Binder variants against a leucine-binding protein domain-containing protein

The target is a leucine-binding protein domain-containing protein from Gammaproteobacteria.

Target sequence: MRLRAISWFCGLALGANAAFALEVELAYIGDAADADYSGVSQGLEEANLQGQFLGQRYRLTSFAPGEIDRAVGGKAAVLLAALGDSELIQLGELAPGRAVFDLGSESDTLRARCLPNLLHILPSTRMKADALTQWQRLHPESRAQVHAWHPNFTKYAAEQLNRRYRKAQGRDMDDRAWAGWAAVKMVADSVARLGTAEPTPLLDYLKTDLAFDGQKGVTMSFQKNGQLRQMLLIVEGPRIVGEAPVKGVVDPTDLDSLGPVDCGTSR

Starting binder sequence: KKEYEKEVEEIRKEIKRLSKKFKTDEAQLIVNSFKSNIEWEYKNAVNLKDAVKLYKKYLKDFEEEEEAKQ

Structure prediction before any mutation:
């Protein structure tokens, strides 16, 4: 196990004493103009900065939204998809045993299908509604909005992430960019810990053992329905005014207070 | 796990030294990754000896690369 770099290198015919590189292929499916792609690009750059010292190299192939079959037919260890619900369902069904990171949908209906290989990174519509409901118990007239990320968030090393993103991408990180970045960083963390980029072990680890920080101050993991449990920011105009789960209403570490966990029938 | 505890502590100290030595955002990102990963290895490694050896190499390579940038 702890000879992961050597086991990844076992395909070399000569068994030379060389620096080991685990090649990790990623596929992005979506519009490359979307903030999701910029977030994935940022995560890729950071994964490769770290990977040069960990014996890992990450490569990304980008596919247009209509190129699902080509993306599935390739060798990518995971699929990073900024697509609508019907395309996400199609992608998940065509790539069984391979993680599909949903970077595009907030749909409760999609999550209720509990497709075993779909990992939903954006907060669901229900999670956002629950966060606002908690906030309004203390602030009844609030017209706040709820976000996964905000460019003015500074806690938990978020300022450093926002600064790196601005420098590299030339724009502020938003929810979709954070989702793209987070998905790649989850892959990089998981590969480093597993010592493999094989799709099924990687998917299993992501679903059952992942402990992800994401610069949000609480450990995040996936629910049974594939939703990323996460802290959410409560925003009024340009200001972050709170965090959910809302202190004083629920335990702020109880991430399951946001959104349903049921894999049952959608209504 | 008390085996190699001294070597893991040496790695923690080296990470701390490198964090103080290289202050760019990029260097801090890399150093924090080493910090997180060595704690995971200490808790979970099947062969902690191999993990320690590997991280000593990673830290040496990191320092050489950062010094070359200066």
């Amino acid at each position: 196990m702890r000879l992961r770099a050597i086991s990844w290198f076992c395909g070399l015919a000569l068994g030379a004493n060389a620096a080991f590189a685990l090649e990790v292929e990623l596929a992005y499916i979506g519009d490359a103009a979307d903030a999701d792609y910029s977030g994935v690009s940022q995560g890729l750059e950071e994964a490769n900065l770290q990977g040069q010292f960990l014996g890992q190299r990450y490569r990304l192939t980008s596919f247009a939204p209509g190129e699902i079959d080509r993306a599935v037919g390739g060798k990518a260890a995971v699929l990073l998809a900024a697509l609508g619900d019907s395309e996400l369902i199609q992608l998940g069904e065509l790539a069984p045993g391979r993680a599909v990171f949903d970077l595009g949908s907030e749909s409760d209906t999609l999550r209720a299908r509990c497709l075993p290989n779909l990992l939903h990174i954006l907060p669901s519509t229900r999670m956002k509604a629950d966060a606002l409901t908690q906030w309004q118990r203390l602030h009844p007239e609030s017209r706040a909005q709820v976000h996964a990320w905000h460019p003015n968030f500074t806690k938990y090393a978020a300022e450093q992430l926002n600064r790196r993103y601005r420098k590299a991408q030339g724009r502020d990180m938003d929810d979709r960019a954070w989702a793209g970045w987070a998905a790649v960083k989850m892959v990089a963390d998981s590969v480093a810990r597993l010592g493999t980029a094989e799709p099924t072990p990687l998917l299993d680890y992501l679903k059952t053992d992942l402990a992800f920080d994401g610069q949000k101050g609480v450990t995040m993991s996936f629910q049974k329905n594939g939703q990323l449990r996460q802290m959410l920011l409560i925003v009024e105009g340009p200001r972050i005014v709170g965090e959910a789960p809302v202190k004083g209403v629920v335990d702020p570490t109880d991430l399951d207070s946001l959104g349903p966990v049921d894999c049952g029938t959608s209504r | 796990k008390k085996e190699y505890e001294k070597e893991v502590e040496e790695i923690r100290k080296e990470i701390k030294r490198l964090s103080k030595k290289f202050k760019t955002d990029e260097a801090q990102l890399i150093v924090n990754s080493f910090k997180s990963n060595i704690e995971w290895e200490y808790k979970n490694a099947v062969n902690l000896k191999d993990a320690v050896k590997l991280y000593k190499k990673y830290l040496k390579d990191f320092e050489e690369e950062e010094e070359a940038k200066q």

All structures and binding outcomes here are computed predictions, not measurements.

The first variant put L29Q and N37M into the starting binder, the initial reference, and was a poorer predicted binder. On the binder's second helix, L29 had rested against target E46 and Q50, while N37 only grazed target L54 and A192. The variant could not be placed reliably on the target, so neither replacement could be singled out.

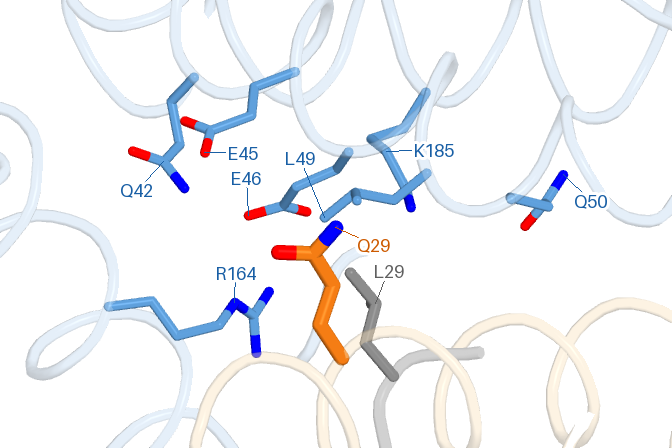
L29Q near target E46, Q50, R164 and K185, with the old side chain gray, the new one orange and target residues blue. Throughout, dashed lines are the polar contacts of just the one model drawn; the text follows the consensus of the predictions, so the two can differ.

I30V with N44H, both on the second helix, was predicted to be neutral. Valine, one carbon smaller than isoleucine, kept the hydrophobic contacts with target L49 and F53, and binder position 44 had no lasting contact either way. The binder shifted and its S33 gained a hydrogen bond to target Q50, but the starting design remained the reference.

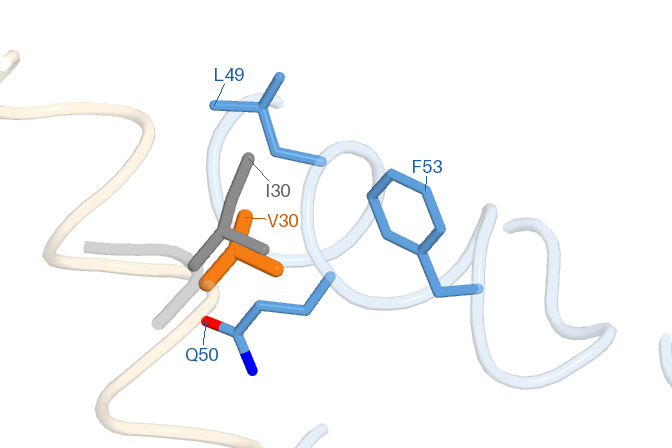
I30V beside target L49, Q50 and F53.

Combining D25Y and W40Q was predicted to diminish binding. In the reference, binder D25 formed a salt bridge with target R163 and lay against R164, while binder W40, further along the same helix, leaned on target R193. Losing the charge pair or the broad indole ring could have mattered, but the variant gave no dependable pose to check.

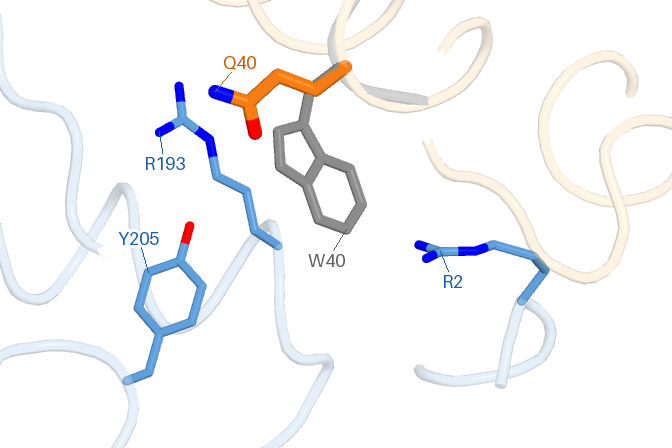
W40Q laid onto the reference pose, with target R2, R193 and Y205.

The pair D25R and E26Y was predicted to be deleterious. It removed two neighboring binder acids: D25, the partner of target R163, and E26, which touched target L49. An arginine facing target R163 and R164 might be repelled, although the variant's placement was too uncertain to show this.

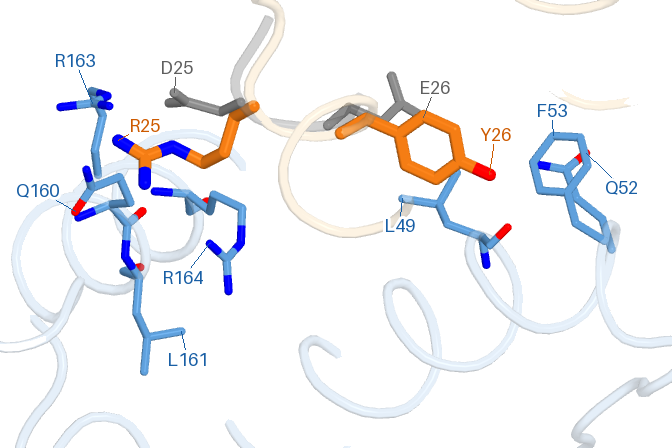
D25R and E26Y laid onto the reference pose, near target L49, F53, R163 and R164.

L29Y together with E41N gave a far better predicted binder, which became the reference. Where leucine had touched target E46 and Q50, tyrosine lay against E46, R164 and K185 and hydrogen-bonded to K185. A ring with a polar tip plausibly suits these long, charged side chains. Binder position 41 went from no steady contact to brushing target R193. The pose also moved, adding hydrogen bonds from binder S33 to target K185 and from binder N37 to target Q50 and R193. The contacts changed more at position 29 than at 41, but the gain belonged to the pair.

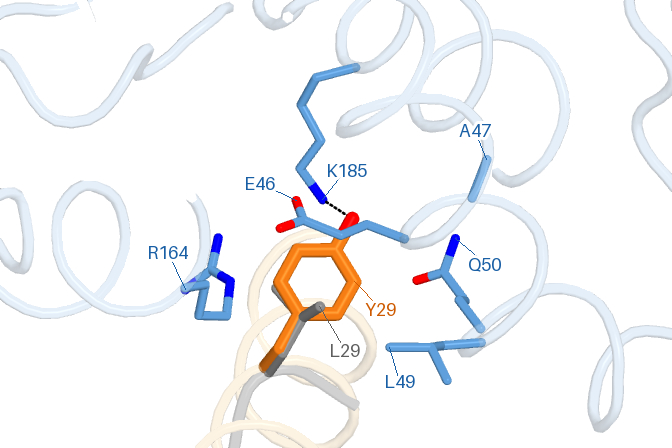
L29Y among target E46, Q50, R164 and K185.

Y29F and E65K were predicted to diminish binding sharply. Phenylalanine kept the ring contacts but had no hydroxyl to bond with target K185. On the binder's third helix, E65K gave up a salt bridge to target R2, stayed against F53 and gained a hydrogen bond to Q52. Target Q50 also switched its hydrogen bond from binder N37 to S33. The missing hydroxyl was a plausible cause, though the charge reversal could have contributed too.

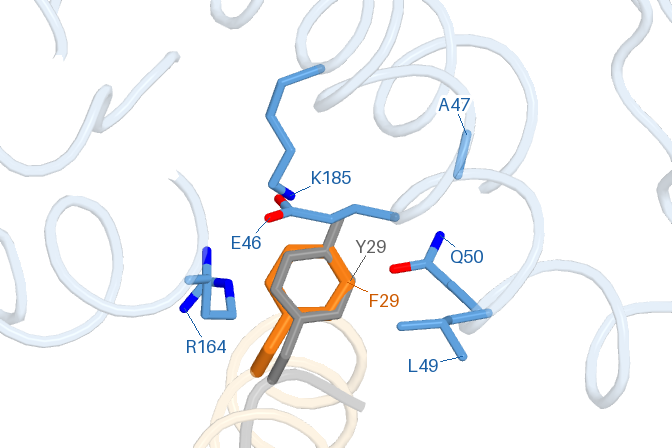
Y29F with target E46, R164 and K185.

The variant carrying N37Q and D61Y was a much poorer predicted binder. Binder N37 had hydrogen-bonded to target Q50 and R193, whereas glutamine, one methylene longer, only skimmed them and their neighbors, suggesting that reach matters here. Position 61, on the binder's third helix, touched target F53 before and after. The pose shifted and binder F34 lost contact with target L54, which either replacement might have caused.

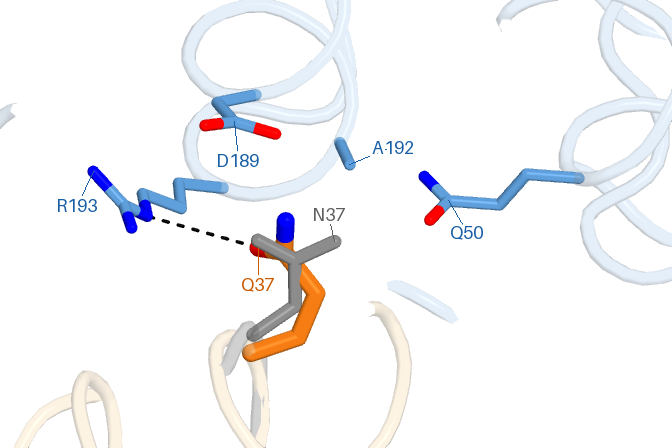
N37Q near target Q50, D189, A192 and R193.

Pairing I30V with D61S was predicted to be beneficial, and both were carried forward. Binder V30 retained target L49 and F53, while the small S61 made only glancing contact with F53. The binder shifted, and its W40 lost a hydrogen bond to target Y205. These contacts did not explain the gain. I30V had appeared in a neutral pair earlier, which hints at D61S, but the background was different.

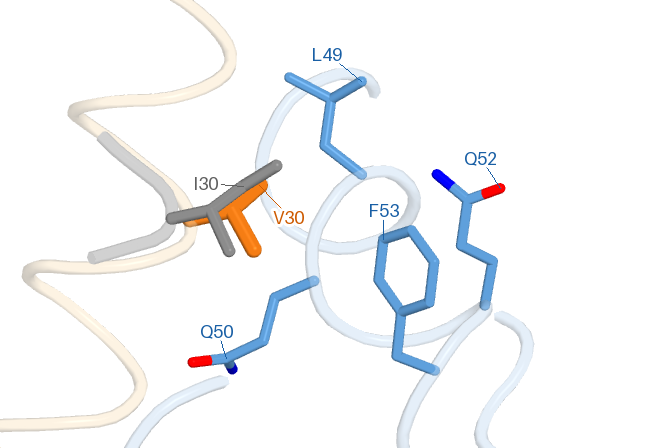
I30V with target L49, Q50, Q52 and F53.

On its own, Y58A was predicted to boost binding greatly, and this variant became the reference. The tyrosine on the binder's third helix had touched target F53 and L54, and alanine kept only F53. Binder S61 now settled against F53 too, and target Q50 gained contact with binder V30 while losing its contact with F34 and its hydrogen bond to N37. One reading is that the bulky ring had kept the helices from seating well around target F53.

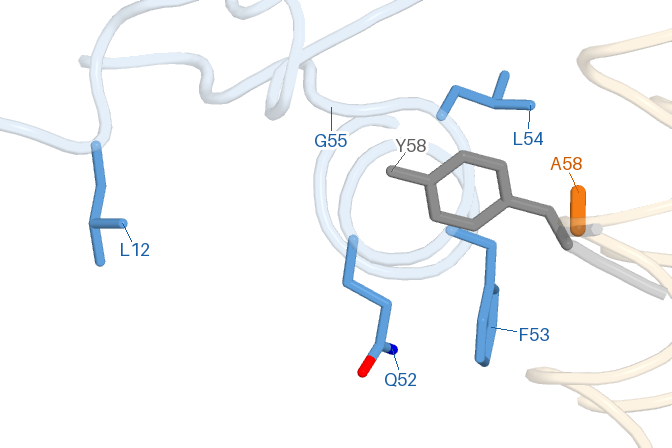
Y58A beside target Q52, F53 and L54.

S19G, on the binder's first helix, left predicted binding about the same and was not kept. Neither residue had a steady target contact, which probably explains the indifference, even though glycine tends to destabilize helices. Elsewhere, binder N37 picked up a contact with target D189.

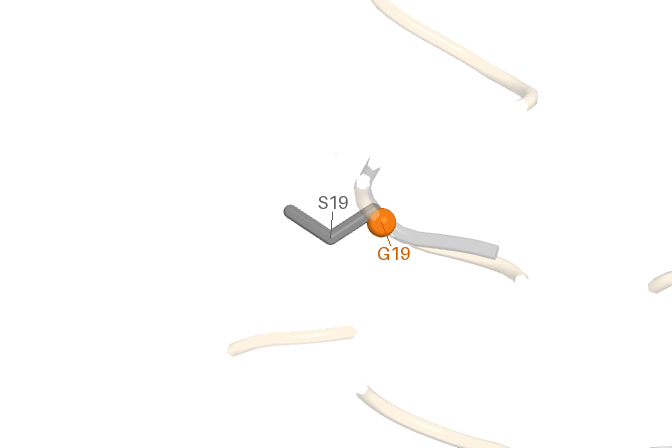
S19G, with no target residue close enough to be drawn.

N37K with L54M was predicted to be strongly deleterious. Binder N37 had hydrogen-bonded to target R193, and the binder's own L54, on its third helix, had touched the target's L54. No trustworthy pose emerged for the variant. A long, positive lysine would plausibly fit badly beside R193, but the methionine's share remained unknown.

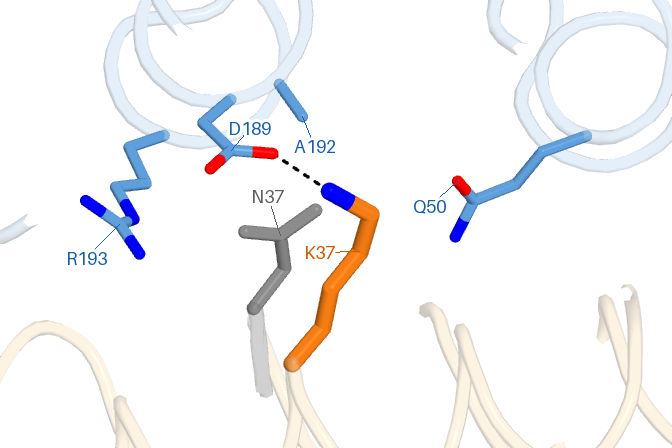
N37K near target Q50, D189 and R193.

Introducing E26R and S33R made a poorer predicted binder. Binder R26 still touched target L49 but lost the glutamate's salt bridge to K167. Binder R33 traded serine's hydrogen bond to target K185 for a salt bridge with D189, bringing its positive charge close to K185 and R193. Binder Y29 also lost its bond to K185, and binder D25 no longer nestled against target R163 and R164. The new charge pair apparently could not repay these losses.

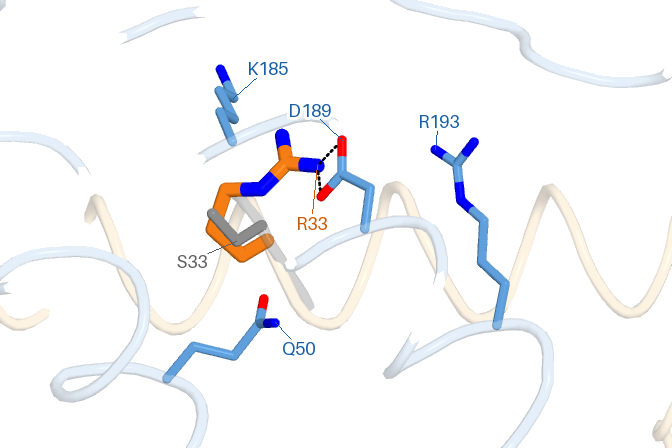
S33R among target Q50, K185, D189 and R193.

The single replacement Y29D was predicted to be neutral, so tyrosine stayed. Aspartate formed salt bridges with target R164 and K185, perhaps offsetting the lost ring and its own closeness to the like-charged target E46. Binder S33 moved its hydrogen bond from target K185 to Q50. An aromatic ring was thus not essential in the model, and what tyrosine and aspartate shared was a polar link to K185.

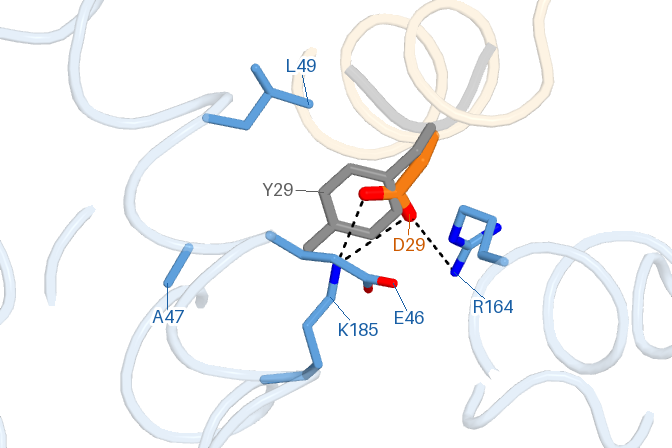
Y29D with target E46, R164 and K185.

D25N made no appreciable difference to predicted binding and was not adopted. The salt bridge to target R163 disappeared, but asparagine hydrogen-bonded to target R164 and the backbone of Q160. Those bonds seemed to stand in for the charge pair.

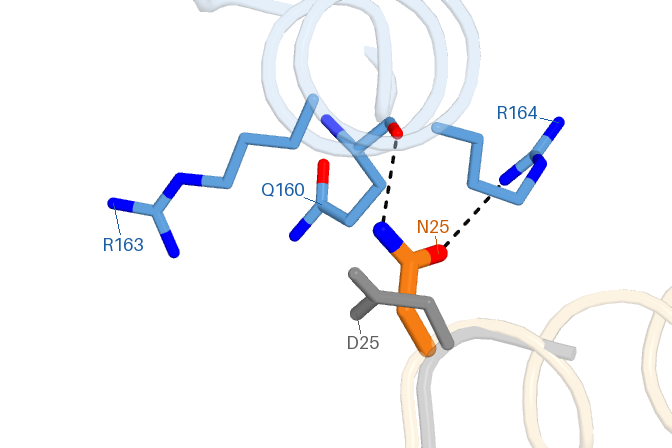
D25N beside target Q160, R163 and R164.

With S36Q and Y55L, the design was a far poorer predicted binder. On the binder's second helix, S36 had hydrogen-bonded to target R193, whereas the longer glutamine merely brushed K185 and D213. On the third helix, leucine lost the tyrosine's contact with target L54. Binder N37 also let go of target R193, and binder V30 of target Q50. Both polar and hydrophobic contacts suffered, so either replacement could have been responsible.

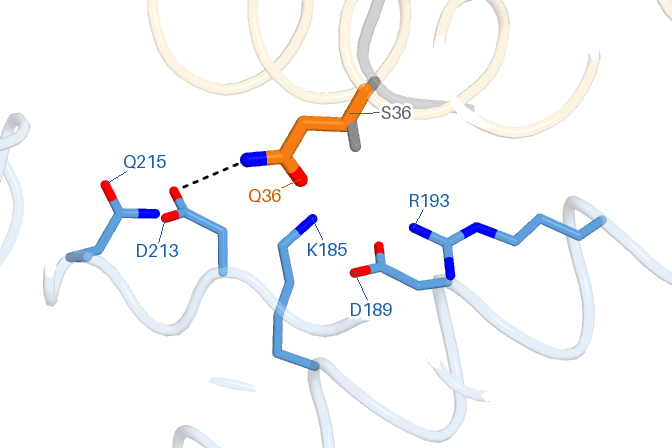
S36Q near target K185, R193 and D213.

E65H was predicted to be neutral, leaving the reference unchanged. Histidine lay against target F53 as glutamate had, although binder S61 lost its contact with that ring. In this background, binder position 65 did not appear to need a negative charge.

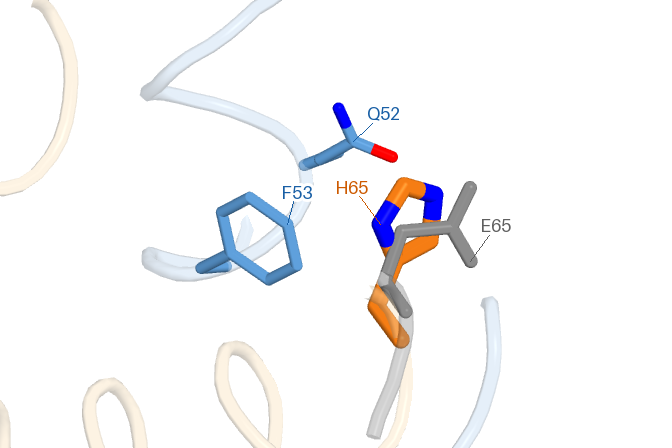
E65H beside target Q52 and F53.

The best design overall carried L29Y, I30V, E41N, Y58A and D61S. It was a far better predicted binder than the start, with a confidently modeled interface.

Final binder sequence: KKEYEKEVEEIRKEIKRLSKKFKTDEAQYVVNSFKSNIEWNYKNAVNLKDAVKLYKKALKSFEEEEEAKQ

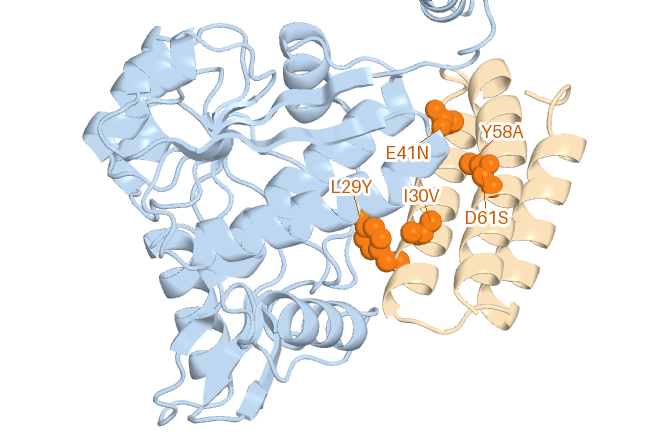
The whole final complex, with the target pale blue, the binder pale orange and side chains that differ from the start as orange spheres.

The predictions favor a binder whose second helix offers polar partners to the target's basic residues. That means aspartate or asparagine at binder position 25 for target R163 and R164, glutamate at 26 for target K167, and tyrosine or aspartate at 29 for target K185. Short hydrogen-bonding side chains suit the middle of that helix, with binder S33 reaching target K185 and binder S36 and N37 holding target R193, against which binder W40 also rests.

Around target L49, F53 and L54, the predictions favor hydrophobic cover from binder V30, F34, L54, Y55 and F62, with small residues at 58 and perhaps 61. Alanine at 58 was the only gain traced to a single replacement. The things to avoid are less certain because they came in pairs: positive charge at binder positions 25, 26, 33 or 37, longer side chains at 36 or 37, loss of the rings at 40 or 55, and a residue at 29 that makes no polar link to target K185.